# Mutating a nanobody against a Eubacteriales phosphoesterase

The target was a phosphoesterase from Eubacteriales, possibly a single domain of it: MNVLVVSDTHGRIEPVVRYMLQNERLFDKVFHLGDHYKDALAIASATGREVIGIKGNCDPYADVSEDKLIDIEGKKILITHGHLYGVKYSLLRLHLHALENGLDMICFGHTHVATQTFEDGVMLFNPGSASEPRIGGYPSIGLVSISERGIFTTLIPLLQTQSSD

The starting binder was a 120-residue nanobody: QVQLVESGGGLVQAGGSLRLSCAASGSIFSIEVAGWYRQAPGKQREVVATSLSEDLLIYADSVKGRFTISRDNDKNTVDLQMNNLKPEDTADYYCRAFTRLSPDKESIYWGQGTQVTVSS

This is the structural model for those sequences.
């Protein structure tokens, strides 16, 4: 199963929508990791695809969960924005949370920095920001392949939109 | 509540044109994202065109150069100009909109659809 993982769109969804419409057969599910949850709804409306979203630190009043636990192909995956776990300071709380709860993967955002780590049987994955990367980075999303054989993560840079449609 | 009402469907010969209109009514603060979808008999519903704003427009490859989406945020309308129509464009056409009901409330709505038939 292939999952598109999107985070920190901050109201700028065009590159994500274009990628999804041009690559409809490359993914089965879409996660949006917050900032903002309304962007998950906007992407779903623009593409006709279901988007499983959560709220971030910029939309604390959104009527949606902060975290969601999702089972895919026998893997336990948590999606979170990560701000409640202090991810800007350390990934230690996420890592310990995953071990404590027997998780195979946590997808997180908030830092606007793409991150891929695998330690102690746990994948911690941040797709970066789809619109507002940190200095020296580029806008990105993630493609996550999940099977009984493992979890593989790929970062996809979001290229500039072509002038012609 | 918000209602989306499509109009402009009908029967047209191949090579012809139709203009679909979608009017949003009810208590609406703004329309954020709007688009047109279609469903042919026995097929899955597909995206035809999406307007992310008045100026950010995205089209399905099958309609590029033939269809134009436009919207008027003052009138809360979303139109689809369909030119050089082909028999494979025959479908039920649906308007969909992501609307803001107040500064901090959003929702997604569908229209009931309008039928387009393109005869050869």
């Amino acid at each position: 199963m292939n999952v598109l993982v999107v985070s920190d769109t901050h109201g700028r969804i065009e590159p994500v929508v274009r990628y999804m419409l041009q690559n409809e057969r490359l993914f089965d599910k879409v996660f949006h990791l917050g900032d903002h949850y309304k962007d998950a709804l906007a992407i779903a409306s623009a593409t006709g695809r279901e988007v499983i979203g959560i709220k971030g630190n910029c939309d604390p009043y959104a009527d949606v969960s902060e975290d969601k636990l999702i089972d895919i192909e026998g893997k336990k995956i948590l999606i979170t924005h990560g701000h409640l776990y202090g991810v800007k300071y350390s990934l230690l709380r996420l890592h310990l949370h995953a071990l404590e709860n027997g998780l195979d993967m946590i997808c997180f955002g908030h830092t606007h920095v793409a991150t891929q780590t695998f330690e102690d049987g746990v994948m911690l994955f941040n797709p970066g920001s789809a619109s507002e990367p940190r200095i020296g980075g580029y806008p990105s999303i993630g493609l996550v392949s999940i099977s009984e054989r493992g979890i593989f993560t790929t970062l996809i840079p979001l290229l500039q939109t072509q002038s012609s449609d | 509540q918000v209602q989306l009402v499509e109009s402009g469907g009908g029967l047209v010969q191949a090579g012809g044109s139709l203009r679909l209109s979608c009017a949003a009514s009810g208590s609406i603060f703004s329309i954020e994202v709007a688009g047109w979808y279609r469903q042919a008999p026995g097929k899955q519903r597909e995206v035809v065109a999406t307007s992310l704003s008045e100026d950010l427009l995205i089209y399905a490859d099958s309609v590029k150069g033939r269809f134009t989406i436009s919207r008027d945020n003052d009138k809360n309308t979303v139109d689809l100009q369909m030119n050089n129509l082909k028999p494979e464009d025959t479908a039920d056409y649906y308007c969909r909109a992501f609307t803001r009901l107040s500064p901090d409330k959003e929702s997604i709505y569908w229209g009931q659809g309008t039928q387009v038939t393109v005869s050869s």

The site lay mainly on two helical stretches of the target. One presented Ile13, Val17 and Leu21 beside the charged Glu14 and Arg18. The other ran from Lys38 and Leu41 into a patch of small residues, Ala42, Ser45 and Ala46. The binder's CDR2 met the first helix, CDR1 and CDR3 met the second, and its Tyr37, Thr50 and Arg96 hydrogen-bonded to the target backbone around the second helix's end.

Numbering is sequential along each chain and follows no antibody scheme. Every structure and every effect on binding described here was computed, and none was measured. Each candidate was built from the best design so far, the incumbent, and replaced it only if it did better.

## V33M and I58E

The binder first received V33M and I58E, and predicted binding declined. Its Val33 had rested on target Ala42 and Ala46, and its Ile58 on Val17, Arg18 and Leu21. The candidate could not be placed reliably. Methionine may have been too long for the alanine patch, and glutamate, despite the nearby arginine, too polar for that helix face.

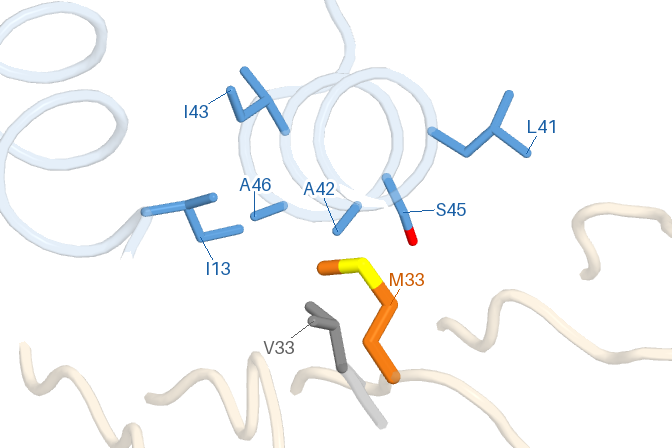
V33M is shown with the old side chain in gray, the new in orange, and target residues including Ala42, Ser45 and Ala46 in blue. Throughout, dashed lines are the polar contacts of just the one model drawn; the text goes by what most predictions agree on, which may be fewer bonds.

## L52I and L56Q

Applied to the incumbent, L52I and L56Q disfavored modelled binding. Binder Leu52 had sat against target Ile13, Glu14 and Val17, whereas Leu56 only grazed Glu14. No dependable complex emerged. Isoleucine is as hydrophobic as leucine but branches nearer the backbone, so any cost at position 52 was probably a matter of shape.

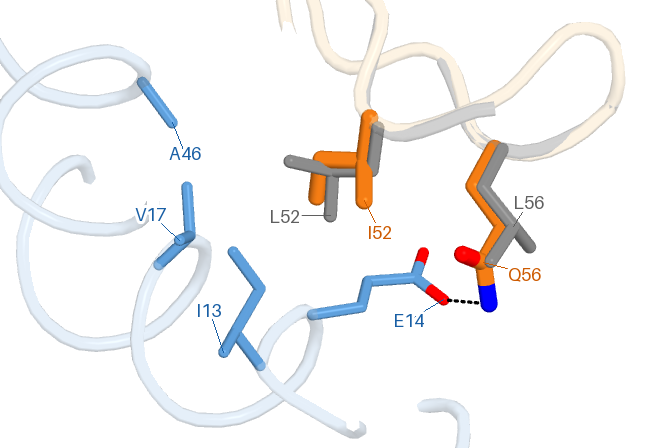
L52I and L56Q appear beside target Ile13, Glu14 and Val17.

## I58T, R96D and F98L

The variant with I58T, R96D and F98L behaved as a compromised binder in the prediction. Its position was uncertain, leaving only the old contacts to reason from. Threonine offered less nonpolar surface to target Val17 and Leu21, and aspartate could not donate binder Arg96's hydrogen bond to the Ala44 backbone. Binder Phe98 had covered target Leu41 and Ala42, but its share in the result could not be separated.

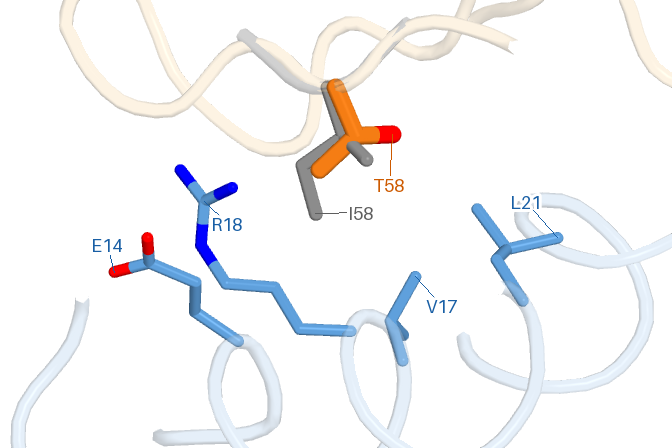
I58T is laid onto the earlier design's pose, beside target Val17, Arg18 and Leu21.

## I58L and P103D

Built with I58L and P103D, this candidate was predicted to be the stronger binder and became the incumbent. Binder Leu58 touched target Val17, Arg18 and Leu21, as isoleucine had, and position 103 in CDR3 made no lasting contact before or after. Elsewhere, binder Phe98 gained target Ser45, while binder Val47 lost Thr47. Leucine may have fitted the helix more comfortably, but the contacts do not clearly explain the gain.

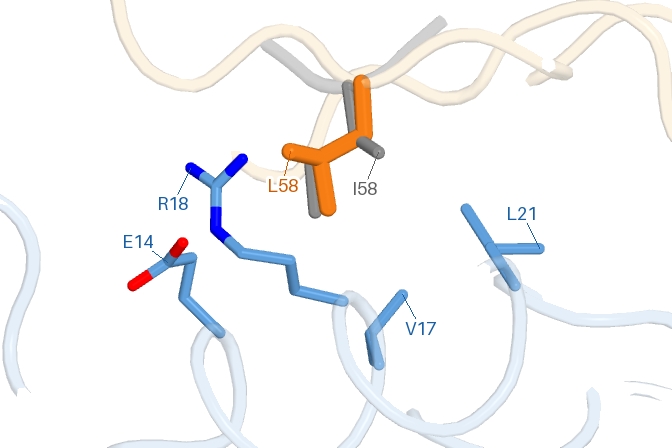
I58L is shown with target Glu14, Val17, Arg18 and Leu21.

## L58W, F98M and I108W

With L58W, F98M and I108W, expected affinity sank far below the incumbent's. Binder Leu58 had lain along the first helix, Phe98 across target Leu41, Ala42 and Ser45, and Ile108 against Ser45. No convincing arrangement was found, perhaps because the bulky tryptophans held the binder away from the helices.

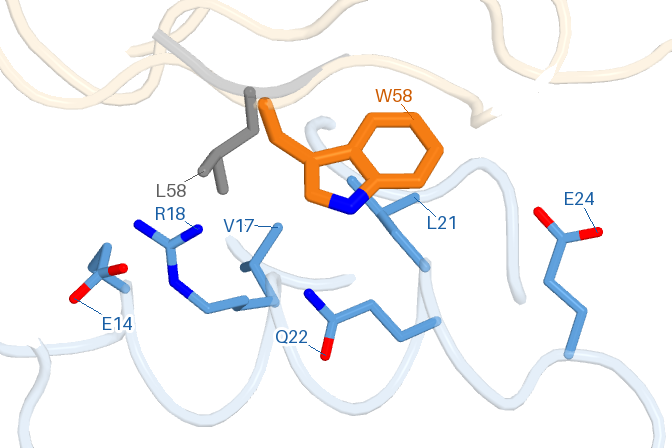
L58W is overlaid on the earlier design's pose, near target Val17, Arg18, Leu21 and Gln22.

## R100F and D104S

The R100F and D104S mutations severely compromised predicted affinity. Binder Arg100 had been close to target Lys38, positive beside positive, while Asp104 had no stable partner on the target. Removing that repulsion looked chemically reasonable, yet the candidate had no well-defined binding mode. The old contacts do not account for the loss.

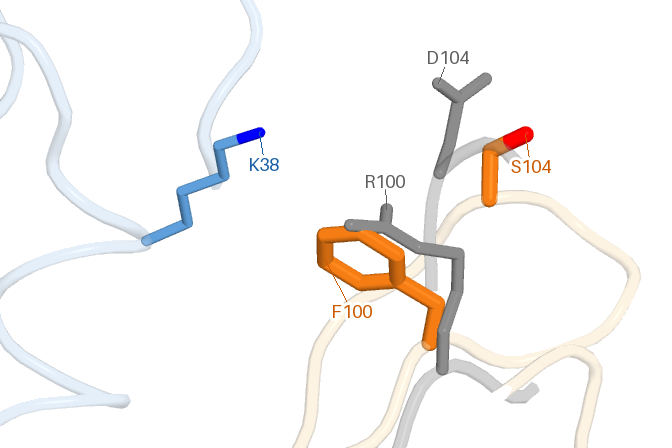
R100F and D104S are shown with target Lys38.

## L52F and R96N

The binder was given L52F and R96N, and the computed outcome was a steep decline, with no trustworthy placement. A rigid phenyl ring may have crowded target Ile13, Glu14 and Val17, where leucine had fitted. Asparagine may also have been too short to reach target Ala44 and Ser45 as arginine had.

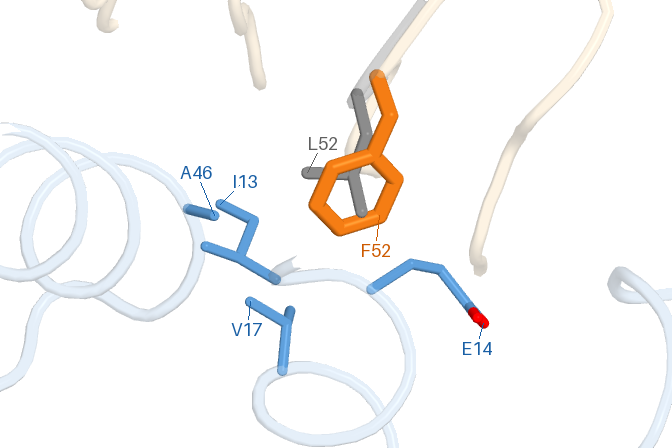
L52F appears with target Ile13, Glu14, Val17 and Ala46.

## L52V and F98S

Introduced together, L52V and F98S strongly disfavored predicted binding. Both shortened a binder side chain, one facing target Ile13, Glu14 and Val17, the other Leu41, Ala42 and Ser45. The complex was left unresolved, plausibly because nonpolar surface was withdrawn from both helices with nothing added in return.

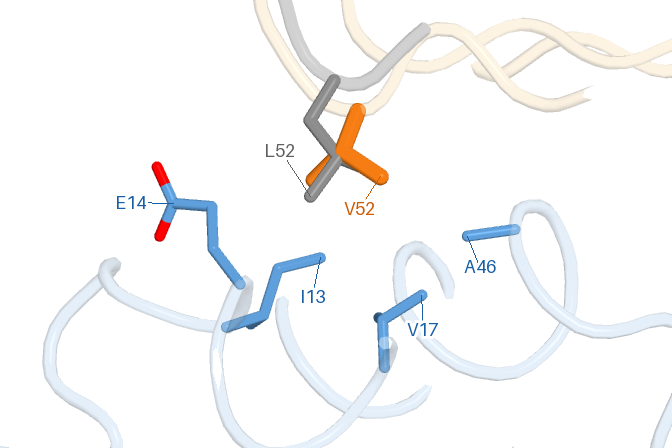
L52V is drawn beside target Ile13, Glu14 and Val17.

## R100F, L101I and D104S

The variant carrying R100F, L101I and D104S behaved as an improved binder in the model and took over as incumbent. Binder Phe100 lay against target Lys38 and Leu41, trading charge repulsion for nonpolar contact. Binder Ser104 reached target Tyr37, Ala62 and Asp63 and hydrogen-bonded to the Asp63 backbone, an approach probably easier without its own negative charge. Binder Asp103 gained target Lys38 and Ala62, and Leu56 settled on Glu14, although Leu58 lost Leu21 and Arg96 its bond to Ala44.

Only L101I distinguished this candidate from the rejected R100F and D104S pair, so it made the difference in this setting. Neither residue at 101 held the target steadily, which suggests that the β-branched isoleucine acted through the shape of CDR3.

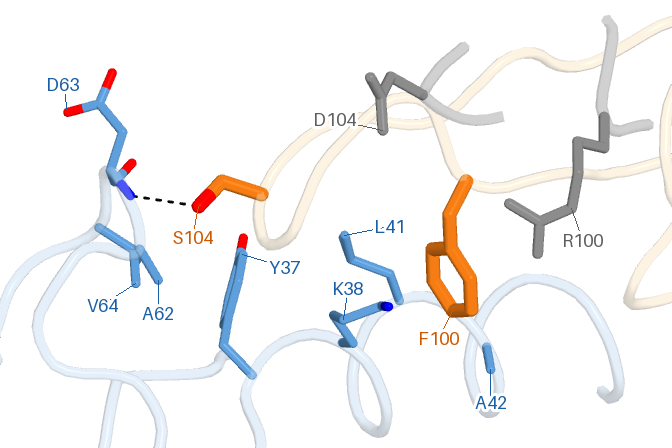
D104S and R100F are shown with the old binder laid onto the new pose, among target Tyr37, Lys38, Leu41, Ala62 and Asp63.

## L52D and F100W

Made from the new incumbent, the L52D and F100W candidate was predicted to be much the weaker binder. Its orientation remained unclear. Aspartate at binder position 52 would have put a negative charge beside target Glu14 and the hydrophobic Ile13 and Val17, and tryptophan may have overfilled Phe100's place against target Lys38 and Leu41.

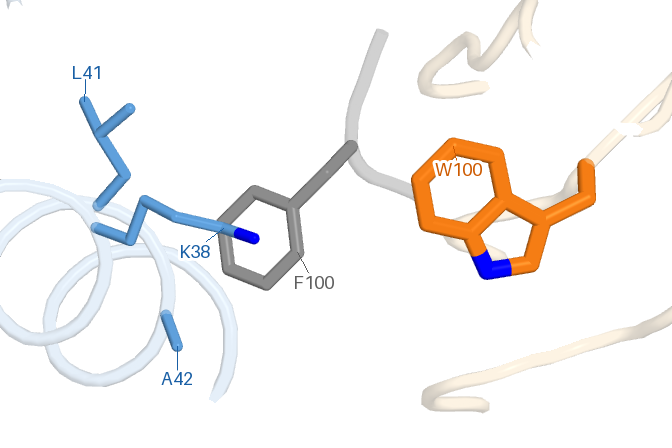
F100W is superimposed on the earlier design's pose, with target Lys38, Leu41 and Ala42.

## L58I and F98N

After L58I and F98N, computed affinity fell far below the incumbent's, and no reliable interface formed. Binder Leu58 had touched target Val17 and Arg18, a surface that accepted isoleucine in the starting design. Suspicion therefore leaned toward the polar asparagine facing target Leu41 and Ala42, though neither mutation was tested alone.

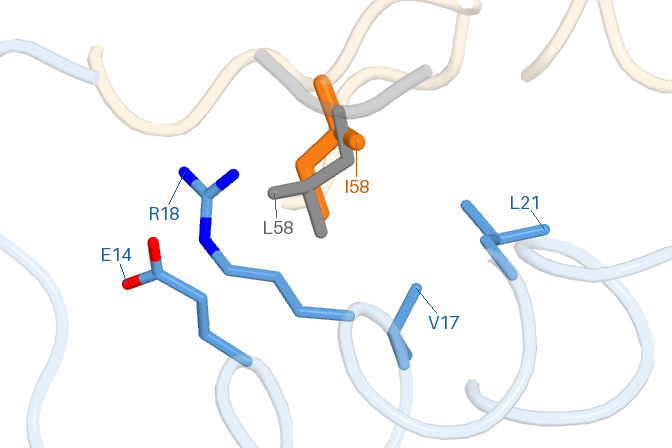
L58I is shown beside target Val17, Arg18 and Leu21.

## F98L, D103S and E106R

The F98L, D103S and E106R mutations sharply reduced expected affinity, and the binder's location became uncertain. Its Phe98 had lain on the second helix, Asp103 had formed a salt bridge with target Lys38, and Glu106 had skimmed Leu41. Removing two acidic groups and adding an arginine probably made CDR3 a poorer partner for that lysine.

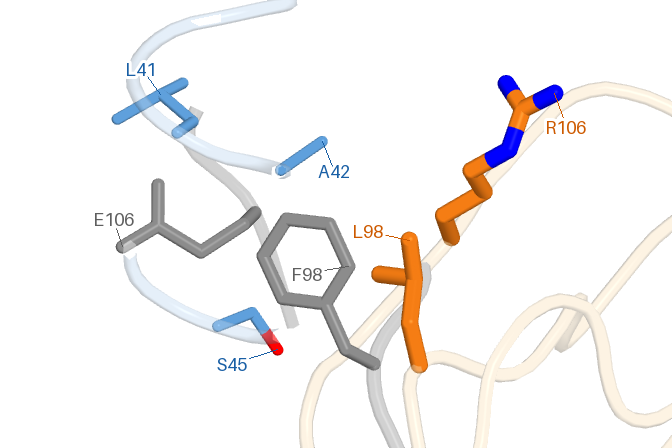
F98L and E106R are laid onto the earlier design's pose, near target Leu41, Ala42 and Ser45.

## F29S and L56T

The binder received F29S and L56T, predicted binding improved, and both were carried forward. Position 29 in CDR1 had no persistent target contact in either form, and binder Thr56 leaned on target Glu14 as leucine had. A small polar side chain may have suited that charged neighbor, but the unchanged contacts leave the gain unexplained.

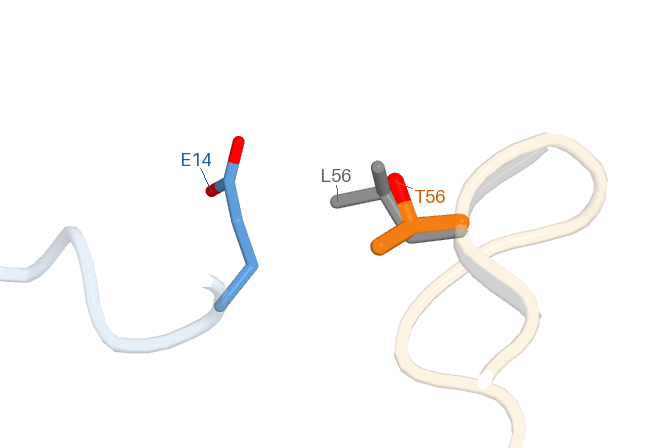
L56T appears beside target Glu14.

## V33I, D55S and K105G

Applied to that incumbent, V33I, D55S and K105G disfavored modelled binding. Binder Ile33 added target Ala42 to valine's contact with Ala46, and binder Val47 picked up Leu21, but binder Tyr37 lost its hydrogen bond to the Gly48 backbone. Position 55 still had no steady contact, and 105 still only brushed target Leu41. The lost bond, or a CDR3 loosened by glycine, may have outweighed the extra packing.

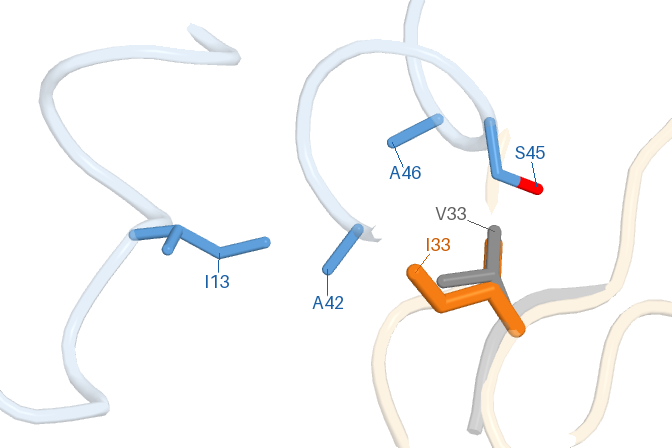
V33I is drawn with target Ile13, Ala42, Ser45 and Ala46.

## T50W and L52K

The T50W and L52K variant behaved as a badly compromised binder in the calculation, without a credible docked position. Binder Thr50 had both touched target Ala46 and hydrogen-bonded to its backbone, a close fit that tryptophan was unlikely to reproduce. Lysine at 52 might have paired with target Glu14, but would also have brought charge against Ile13.

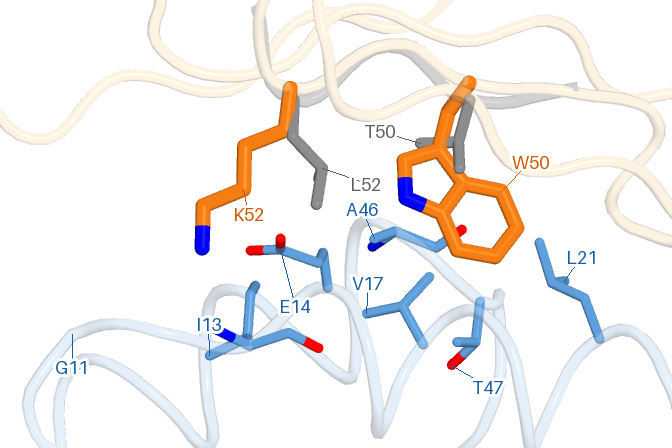
T50W and L52K are overlaid on the earlier design's pose, with target Ile13, Glu14, Val17 and Ala46.

## V33I, F98T and I108N

Built with V33I, F98T and I108N, this candidate was the stronger predicted binder and became the incumbent. Binder Ile33 spread over target Ala42, Ser45 and Ala46, where valine had touched only Ala46. Binder Thr98 kept Ser45 but gave up Leu41 and Ala42, and Asn108 hydrogen-bonded to Ser45, where isoleucine had lacked a steady contact. Binder Glu32 gained a salt bridge to target Lys38, and framework Tyr37 and Val47 picked up Thr47 and Leu21, respectively, while Asp103 lost its packing against Lys38 and Ala62.

Every earlier candidate lacking Phe98 had lost, as had the earlier one with V33I. Here the larger residue at 33 may have filled space vacated by the ring, though no single mutation can take the credit.

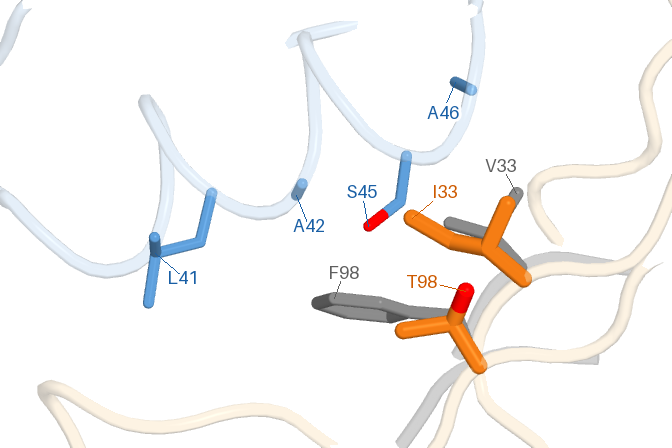
V33I and F98T are shown with target Leu41, Ala42, Ser45 and Ala46.

## I33T and L58H

With I33T and L58H, predicted affinity dropped far below the incumbent's. Binder Ile33 had covered the small-residue patch, and Leu58 had lain across target Glu14, Val17 and Arg18. The new contacts could not be established, but both replacements were more polar and probably matched those methyl and methylene groups less well.

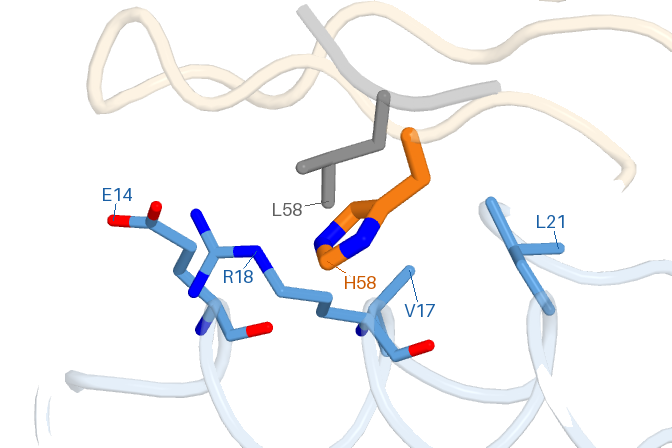
L58H is placed onto the earlier design's pose, beside target Glu14, Val17 and Arg18.

## I33M and F100R

The I33M and F100R mutations greatly weakened computed affinity and left no clear binding geometry. Arginine removed the binder's ring from target Lys38, Leu41 and Ala42, and presumably restored the repulsion with Lys38. Methionine at 33 may again have been too long for the space over target Ala42 and Ala46.

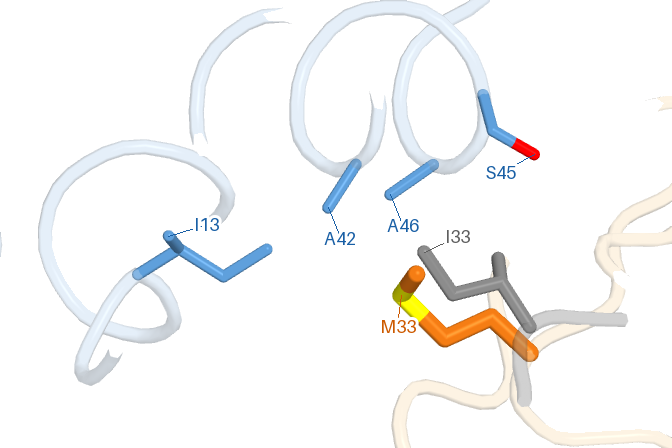
I33M appears with target Ile13, Ala42, Ser45 and Ala46.

## The final design

The best design was the candidate that added V33I, F98T and I108N: QVQLVESGGGLVQAGGSLRLSCAASGSISSIEIAGWYRQAPGKQREVVATSLSEDTLLYADSVKGRFTISRDNDKNTVDLQMNNLKPEDTADYYCRATTFISDSKESNYWGQGTQVTVSS

It carried F29S, V33I, L56T, I58L, F98T, R100F, L101I, P103D, D104S and I108N. Its predicted binding was far better than the starting nanobody's, and its interface was modelled with confidence.

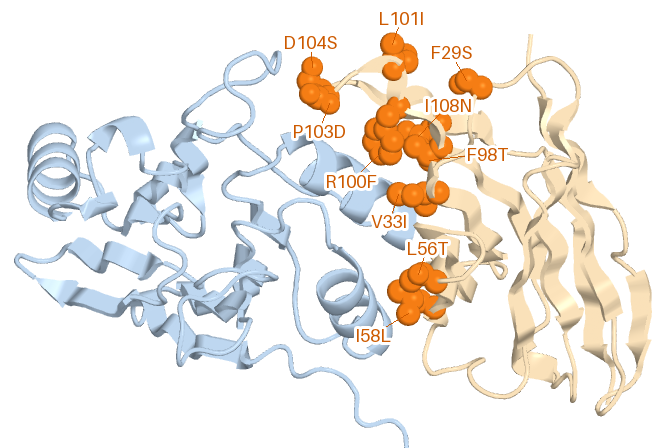
The whole final complex shows the target in pale blue and the binder in pale orange, with side chains that differ from the start as orange spheres.

## What the target wants from a binder

Mutations always came in groups, so preferences at single positions remain inferences. Against the first helix, the predictions favored medium-sized aliphatic side chains: binder Leu52 on target Ile13 and Glu14, and Leu58 on Val17 and Arg18. Every candidate that replaced Leu52 lost, as did those with a polar, charged or aromatic residue at 58.

On the second helix they favored compact packing and hydrogen bonds. Binder position 33 took valine or isoleucine over the target's alanines, while binder Tyr37, Thr50 and Arg96 held the target backbone. Position 98 did well as phenylalanine, or as threonine when accompanied by Ile33 and by Asn108 bonding to target Ser45.

Around target Lys38, they favored phenylalanine at binder position 100 and acidic residues at 32 and 103, with a small, neutral Ser104 reaching the target's Asp63 loop. Phe100 and Ser104 paid off only alongside Ile101, which had no steady target contact of its own. The predictions argued against added positive charge near Lys38, charge at binder position 52, methionine at 33, and tryptophan wherever it was tried.